# Designing a minibinder for a tick GSKIP domain protein

This site on a GSKIP domain-containing protein from ticks (Ixodoidea) posed a mixed chemical problem. Phenylalanines and leucines lay among charged and polar groups, so a binder had to cover nonpolar surface without leaving buried polar atoms unpaired.

Target sequence: MSRDDCSYKYGIEEKPFQDELKPILDEIRFGVTDVQLSTLSTSHLASYFNLETKEGRRMCIMMSRQGFQVVGSDYDCRDIDNGETFETINALLDSFSPAYRRLFSEALAAKLEKLKQNQ

Starting binder, which met the target with two helices: PSEEELSYRIDKAIISLAKHLIDLQATTLKELKANAEGPSYIRRKNAIDPVKRVIRLLESLMKEDIPPEIMKQAKALKKEGEEILKELEALPQ

Structure prediction before any mutation:
Amino acid sequence: MSRDDCSYKYGIEEKPFQDELKPILDEIRFGVTDVQLSTLSTSHLASYFNLETKEGRRMCIMMSRQGFQVVGSDYDCRDIDNGETFETINALLDSFSPAYRRLFSEALAAKLEKLKQNQ
Amino acid sequence: PSEEELSYRIDKAIISLAKHLIDLQATTLKELKANAEGPSYIRRKNAIDPVKRVIRLLESLMKEDIPPEIMKQAKALKKEGEEILKELEALPQ
């Protein structure tokens, strides 16, 4: 081995998707129990975040140029290989969280649900 | 609190949520207009979707018997959302 891998040795890192994650986390925070960046390593091809739906479902989500895909059945893990890719985070959450979907489907339904929770 | 007071608190919470999401995507629109390169396609789609959802939410709220100050706020936010949506949809793909 006559040559060092300079990118690895110096820890050079691209952050193309990390800056894009912060607005997305802020967008969905109102409709989930928890959302946070993942400890999984990022790259110029993928970034990861964790969330817990109001139903209590925990997941790790990968954001890439193709969209959003559930890659983990819990925080900070990648144990799901064949998950569907969604073009938007709202489409993903509509699929996995009836509570999240309900907040946008009808003002009356959301109003009745919030009244129940506030009593 | 009475049903009337709880209903009013919920109306205000919906307005606050709508304002938060509109302001967030207004900022995204400014960033997208300033950046002609990079992964703008997925960011554009993720900005359009929540704006459309907020407009629908406000339209649903406006169909309810709501206080005049809530109606005024909903109309103003809906107009702002429609302006942002028009600009987002006009961005190059």
């Amino acid at each position: 081995m006559s040559r060092d891998d300079c990118s690895y040795k110096y820890g050079i890192e691209e952050k193309p998707f990390q800056d894009e994650l912060k607005p997305i986390l802020d967008e969905i925070r109102f409709g989930v129990t928890d959302v946070q960046l993942s400890t999984l390593s990022t790259s110029h091809l993928a970034s990861y975040f964790n969330l817990e739906t109001k139903e209590g479902r925990r997941m790790c989500i990968m954001m890439s140029r193709q969209g959003f895909q559930v890659v983990g059945s819990d925080y900070d893990c990648r144990d799901i290989d064949n998950g569907e890719t969604f073009e938007t985070i709202n489409a993903l959450l509509d699929s996995f969280s009836p509570a999240y979907r309900r907040l946008f489907s009808e003002a009356l339904a959301a109003k009745l649900e919030k009244l129940k929770q506030n009593q | 609190p009475s049903e009337e007071e709880l209903s009013y608190r919920i109306d205000k919470a919906i307005i606050s949520l709508a304002k938060h999401l509109i302001d967030l995507q207004a900022t995204t629109l400014k960033e997208l207009k300033a950046n002609a390169e990079g992964p703008s396609y997925i960011r554009r789609k993720n900005a359009i979707d929540p704006v459309k959802r907020v407009i629908r939410l406000l339209e649903s709220l406006m169909k309810e018997d709501i206080p005049p100050e809530i109606m005024k706020q909903a109309k103003a936010l809906k107009k702002e959302g429609e302006e942002i949506l028009k600009e987002l949809e006009a961005l190059p793909q």

All structures and rankings were computed, so they describe predicted binding and were not measured.

## 1. D49S

The D49S candidate ranked far lower than the starting design. In the binder's second helix, Asp49 had rested against target Thr88 and hydrogen-bonded to target Asn90. The shorter serine only grazed Asn90, and binder Asn46 lost its hydrogen bond to the target's Glu87 backbone. The carboxylate's reach probably mattered in this polar patch, and Asp49 stayed.

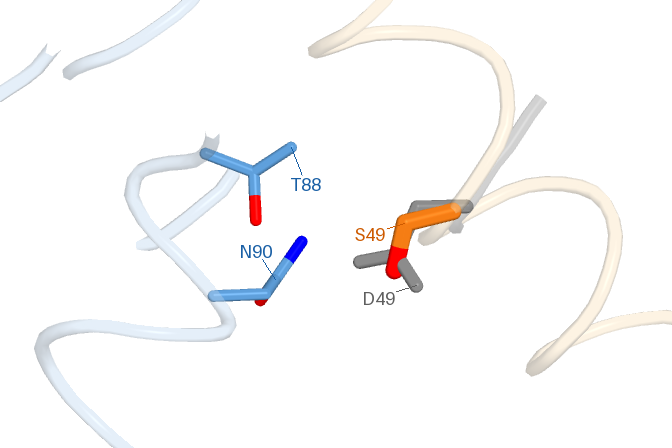
D49S beside target Thr88 and Asn90, with the old side chain gray, the new one orange and target residues blue. Each close-up shows one of several predicted models, with close polar atoms joined by dashes; a bond that most other predictions lack is treated as absent in the text.

## 2. R43Q

R43Q also ranked far lower and was dropped. Binder Arg43 had lain against target Glu20, whereas the glutamine variant could not be placed reliably. Losing a positive charge beside an acid was a plausible cause, though no new contacts could be trusted.

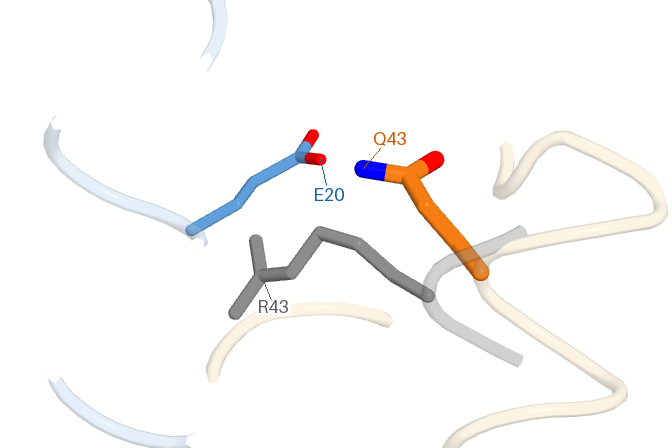
R43Q laid onto the earlier design's pose, near target Glu20.

## 3. L57M

L57M left the ranking essentially unchanged, so leucine stayed. Binder Leu57 had sat against target Ala107, while the more flexible methionine only brushed Leu103 and Ala107. Binder Ser60 lost Ala107, but binder Leu6 and Glu64 reached target Asn118 and Leu108, respectively, perhaps in compensation.

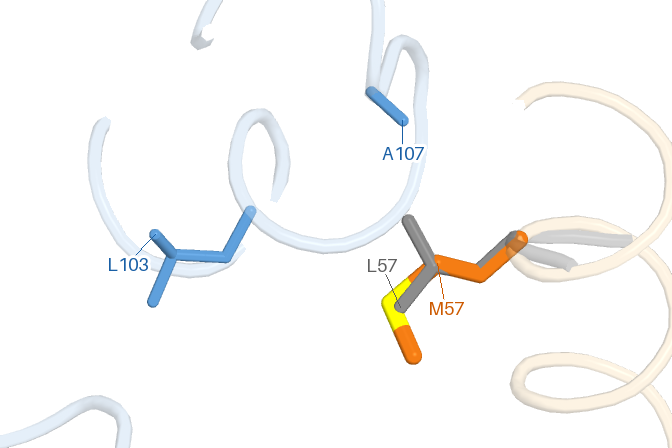
L57M with target Leu103 and Ala107.

## 4. S60G

S60G ranked about level with the best design so far and was not adopted. Late in the second helix, binder Ser60 had touched target Ala107, which glycine hardly reached. That contact seemed to contribute little.

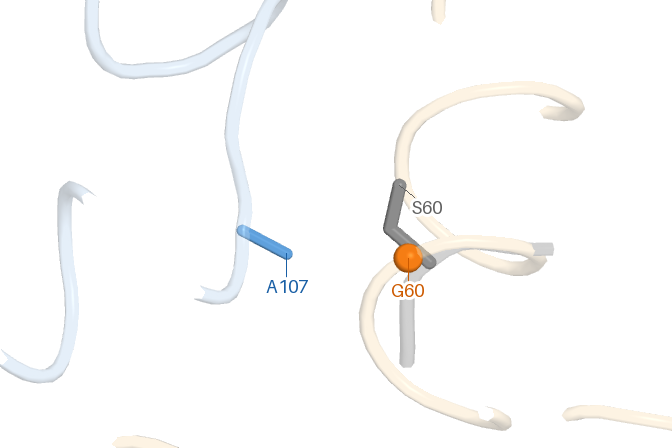
S60G near target Ala107.

## 5. S60A

With S60A, the design ranked lower, and serine was retained. Alanine traded target Ala107 for a faint contact with Leu108. Binder Asn46 gained target Ile24 and lost its bond to the Glu87 backbone. Since glycine had been tolerated, the missing hydroxyl alone could not explain the drop; a small shift in docking was possible.

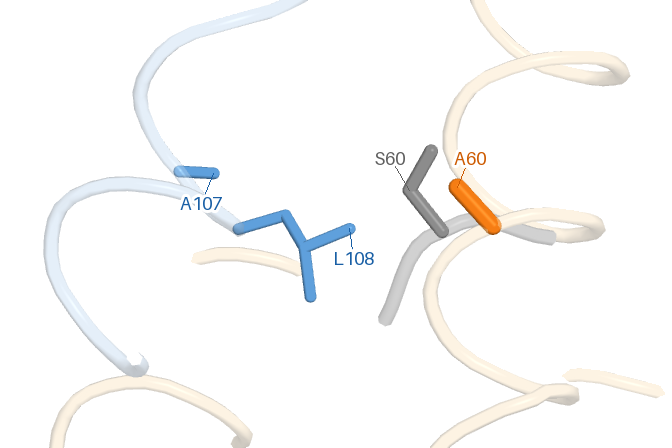
S60A with target Ala107 and Leu108.

## 6. N46Y

N46Y ranked far lower and was discarded. Binder Asn46 had nestled against target Phe68 and Thr88 while hydrogen-bonding to the backbone of Glu87 and Ile89. No dependable binding arrangement emerged with tyrosine. Its large ring probably could not fit where a compact amide had reached the target's main chain.

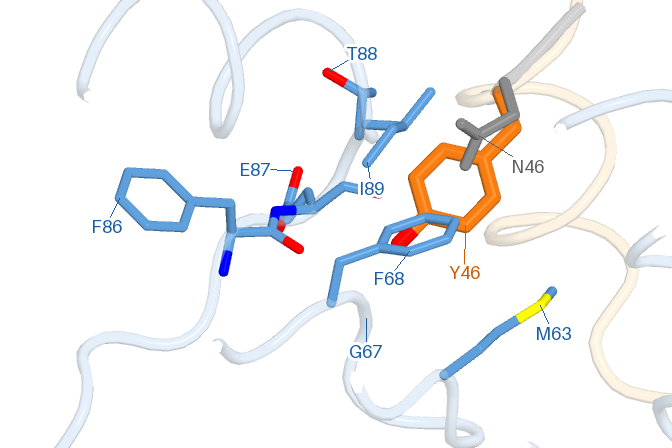
N46Y overlaid on the earlier design's pose, near target Phe68, Glu87, Thr88 and Ile89.

## 7. P39D

The ranking held steady with P39D, which was not carried forward. Pro39, in a binder loop, had no consistent partner, while aspartate formed a salt bridge with target Arg65. Binder Ile42 and Glu64 gained target Gln66 and Leu108, respectively, and binder Ser60 lost Ala107. The ion pair may have only repaid the cost of shedding water.

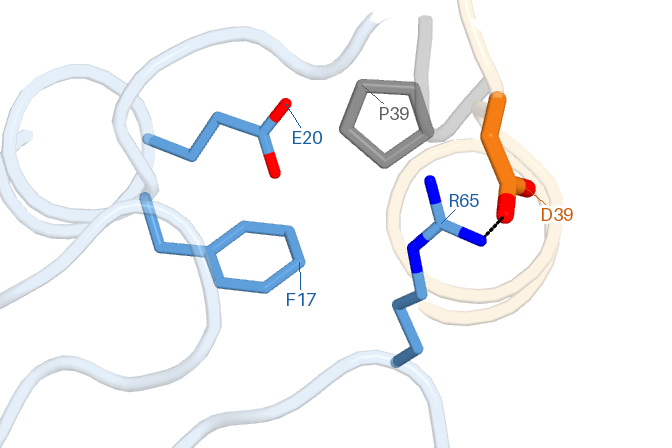
P39D with target Phe17, Glu20 and Arg65.

## 8. I10M

I10M ranked about the same, and isoleucine stayed. In the binder's first helix, Ile10 had leaned on target Lys111, Lys114 and Leu115; methionine kept Lys111 and Leu115. Binder Asn46 again lost its bond to the target's Glu87 backbone, suggesting that this particular bond was dispensable.

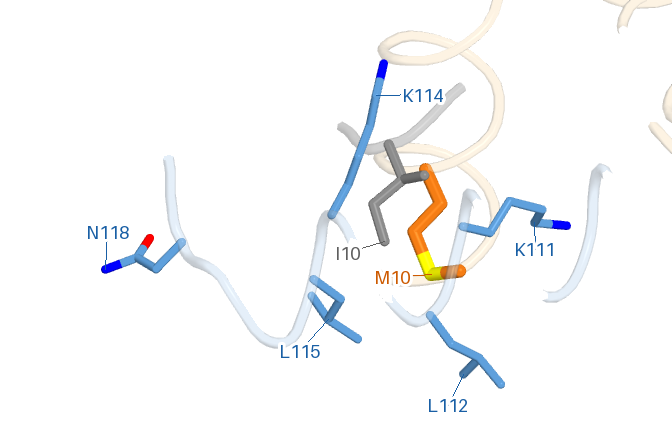
I10M among target Lys111, Lys114 and Leu115.

## 9. S16D

S16D ranked higher and became the best design so far. Neither serine nor aspartate at this first-helix position made lasting contact with the target. Binder Leu6 gained target Asn118, binder Glu64 gained target Leu108, and binder Ser60 lost target Ala107. The same shifts had accompanied L57M without benefit, so the contacts did not explain the gain.

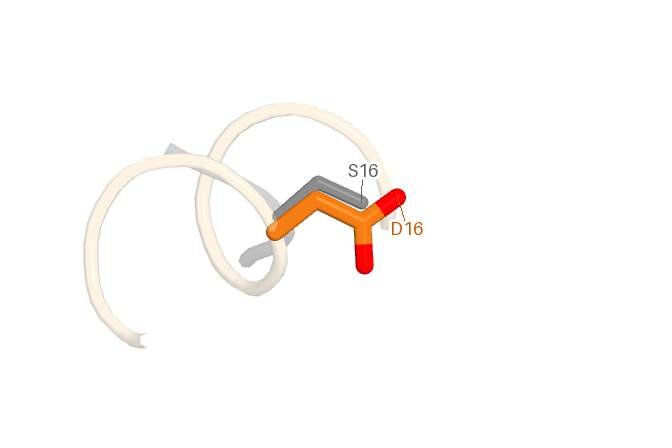
S16D, with no target residue close enough to be drawn.

## 10. I42M

Added to the Asp16 design, I42M ranked lower and was set aside. Binder Ile42 had covered target Arg65, Gln66 and Gly67, and methionine exchanged Gln66 for Phe68. Binder Asp49 stopped packing against target Thr88, and binder Asn46 lost its Glu87 backbone bond. The stiffer, branched isoleucine may have seated this end of the second helix better.

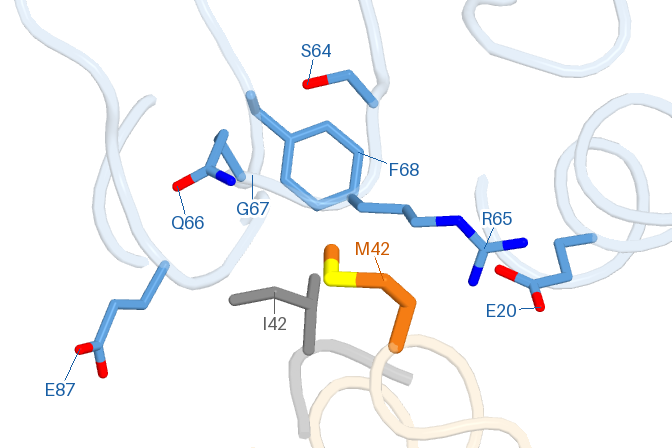
I42M beside target Arg65, Gln66, Gly67 and Phe68.

## 11. I10Q

I10Q made no real difference to the ranking and was not kept. Where binder Ile10 had packed against target Lys111, Lys114 and Leu115, glutamine merely skimmed Ala110, Lys111 and Lys114. Binder Leu6 also lost target Leu115. Together with I10M, this suggested that close nonpolar packing at position 10 was optional.

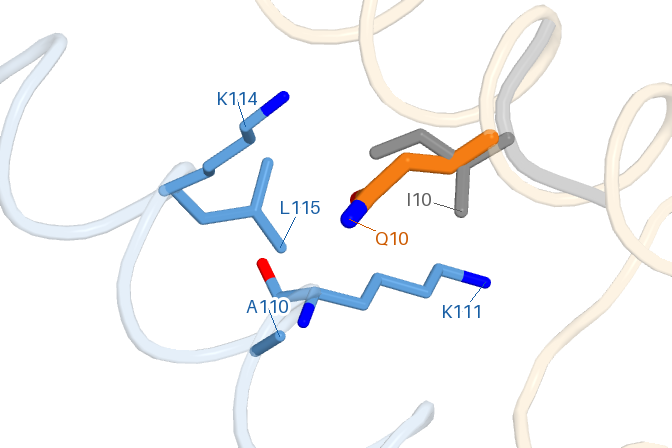
I10Q with target Ala110, Lys111, Lys114 and Leu115.

## 12. P50M

The P50M candidate ranked higher, and the replacement joined S16D. Binder Pro50 had touched target Glu27; methionine kept that contact and extended to Phe104. Covering the aromatic ring probably helped, as might removing a proline from within a helix.

The first helix adjusted too. Binder Gln25 and Thr28 gained hydrogen bonds to target Glu27, binder Leu21 moved from Glu27 to target Phe30, and binder Leu24 left target Asp26. In the second helix, Asn46 gave up its bond to the target's Glu87 backbone.

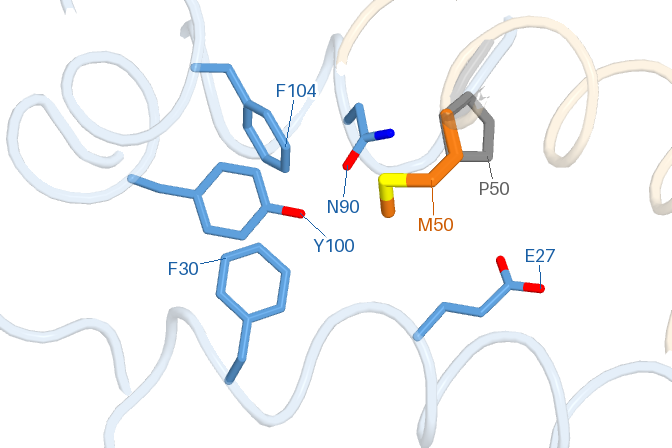
P50M with target Glu27, Phe30, Asn90 and Phe104.

## 13. E3Y

E3Y ranked higher again and was carried forward. Binder Glu3 had hydrogen-bonded to target Gln119, whereas tyrosine lay against both Leu115 and Gln119. Its ring likely offered the leucine a better surface than a carboxylate could. Binder Ile14, Ser40 and Met50 also gained contact with target Ala107, Glu20 and Asn90, respectively, so the benefit may have been spread out.

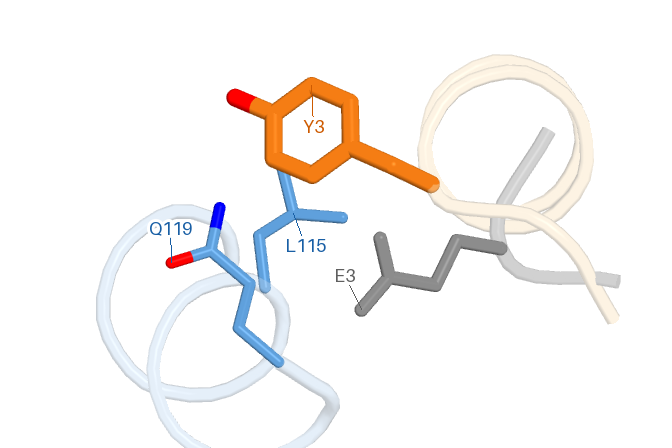
E3Y beside target Leu115 and Gln119.

## 14. P1L

P1L ranked on a par with the best design so far and was left out. Binder Pro1 had scarcely met target Asn118. Leucine hydrogen-bonded to it through the backbone, while binder Tyr3 lost target Gln119. The new side chain itself appeared to add little.

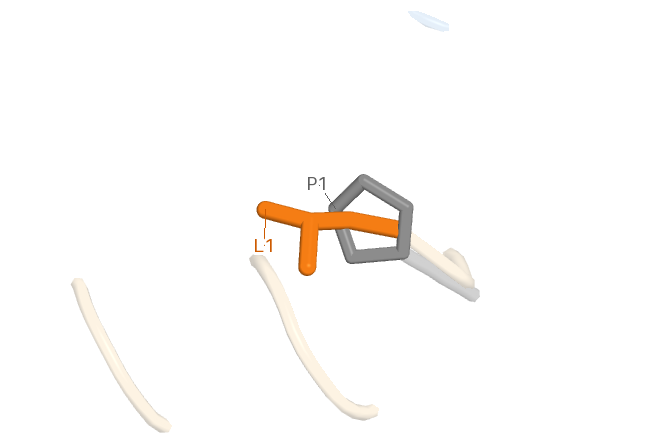
P1L, with no target residue near enough to appear.

## 15. N46Y

Tried on the updated design, N46Y again ranked far lower, and asparagine stayed. Binder Asn46 had contacted target Phe68 and Thr88 and bonded to the Ile89 backbone. Tyrosine instead lay against target Ile24, Glu27, Ile28 and Ile89, without that bond. Binder Ile42 switched from target Phe68 to Phe17, and binder Ile14 and Met50 lost target Ala107 and Asn90, respectively. The new packing apparently could not replace the amide's fit.

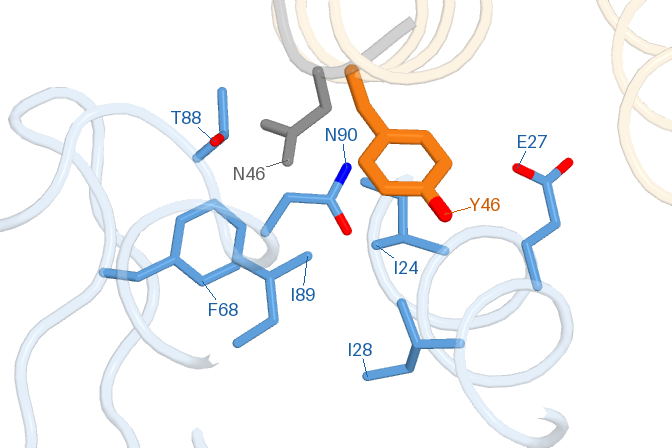
N46Y among target Ile24, Glu27, Ile28, Phe68, Thr88 and Ile89.

## 16. L24F

L24F produced a near tie, so leucine remained. Binder Leu24 had touched target Glu27, and phenylalanine spread onto Pro23 and Asp26 as well. Binder Leu17 gained target Phe104, but binder Thr28 lost its hydrogen bond to Glu27. A larger nonpolar group seemed to offer little on this acidic stretch.

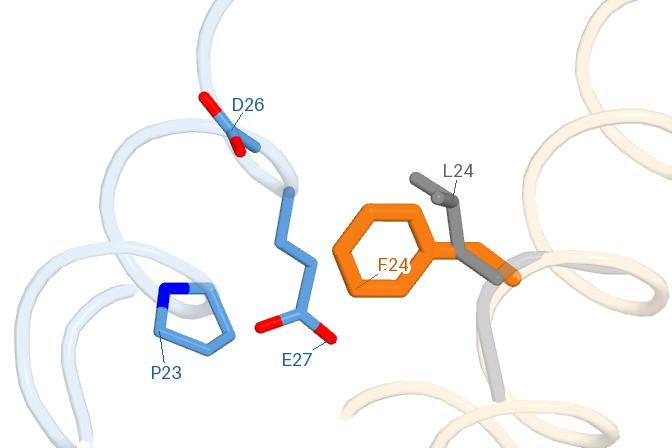
L24F with target Pro23, Asp26 and Glu27.

## What the target wanted from a binder

The best design overall, S16D+P50M+E3Y, ranked far higher than the start and had a confidently predicted interface.

Final sequence: PSYEELSYRIDKAIIDLAKHLIDLQATTLKELKANAEGPSYIRRKNAIDMVKRVIRLLESLMKEDIPPEIMKQAKALKKEGEEILKELEALPQ

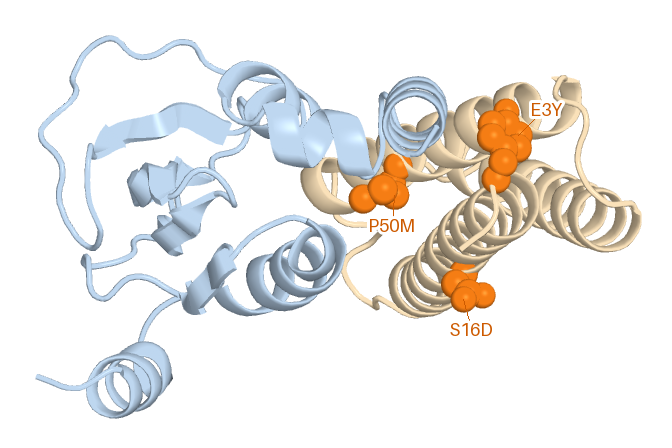
The final complex, with the target pale blue, the binder pale orange and side chains that differ from the start as orange spheres.

The predictions favored a precise polar core on the binder's second helix: a compact amide at Asn46 for the target's Ile89 backbone, a carboxylate at Asp49 for target Thr88 and Asn90, and a positive Arg43 near target Glu20. Around it they preferred branched Ile42, a long nonpolar side chain at position 50 reaching target Phe104, and an aromatic ring at position 3 against target Leu115. Binder Asp16 was favored for reasons that stayed unclear.

Binder Asp11, Lys45 and Arg53 formed modelled salt bridges with target Lys111, Glu87 and Asp94, respectively, and binder Leu17 and Leu21 covered target Phe30, but none of these positions was varied.

The predictions argued most strongly against tyrosine at binder position 46, serine at 49 and glutamine at 43, and also against methionine at 42 and alanine at 60. Positions 1, 10, 24, 39 and 57 tolerated the replacements tried, and added contacts alone did not ensure better predicted binding.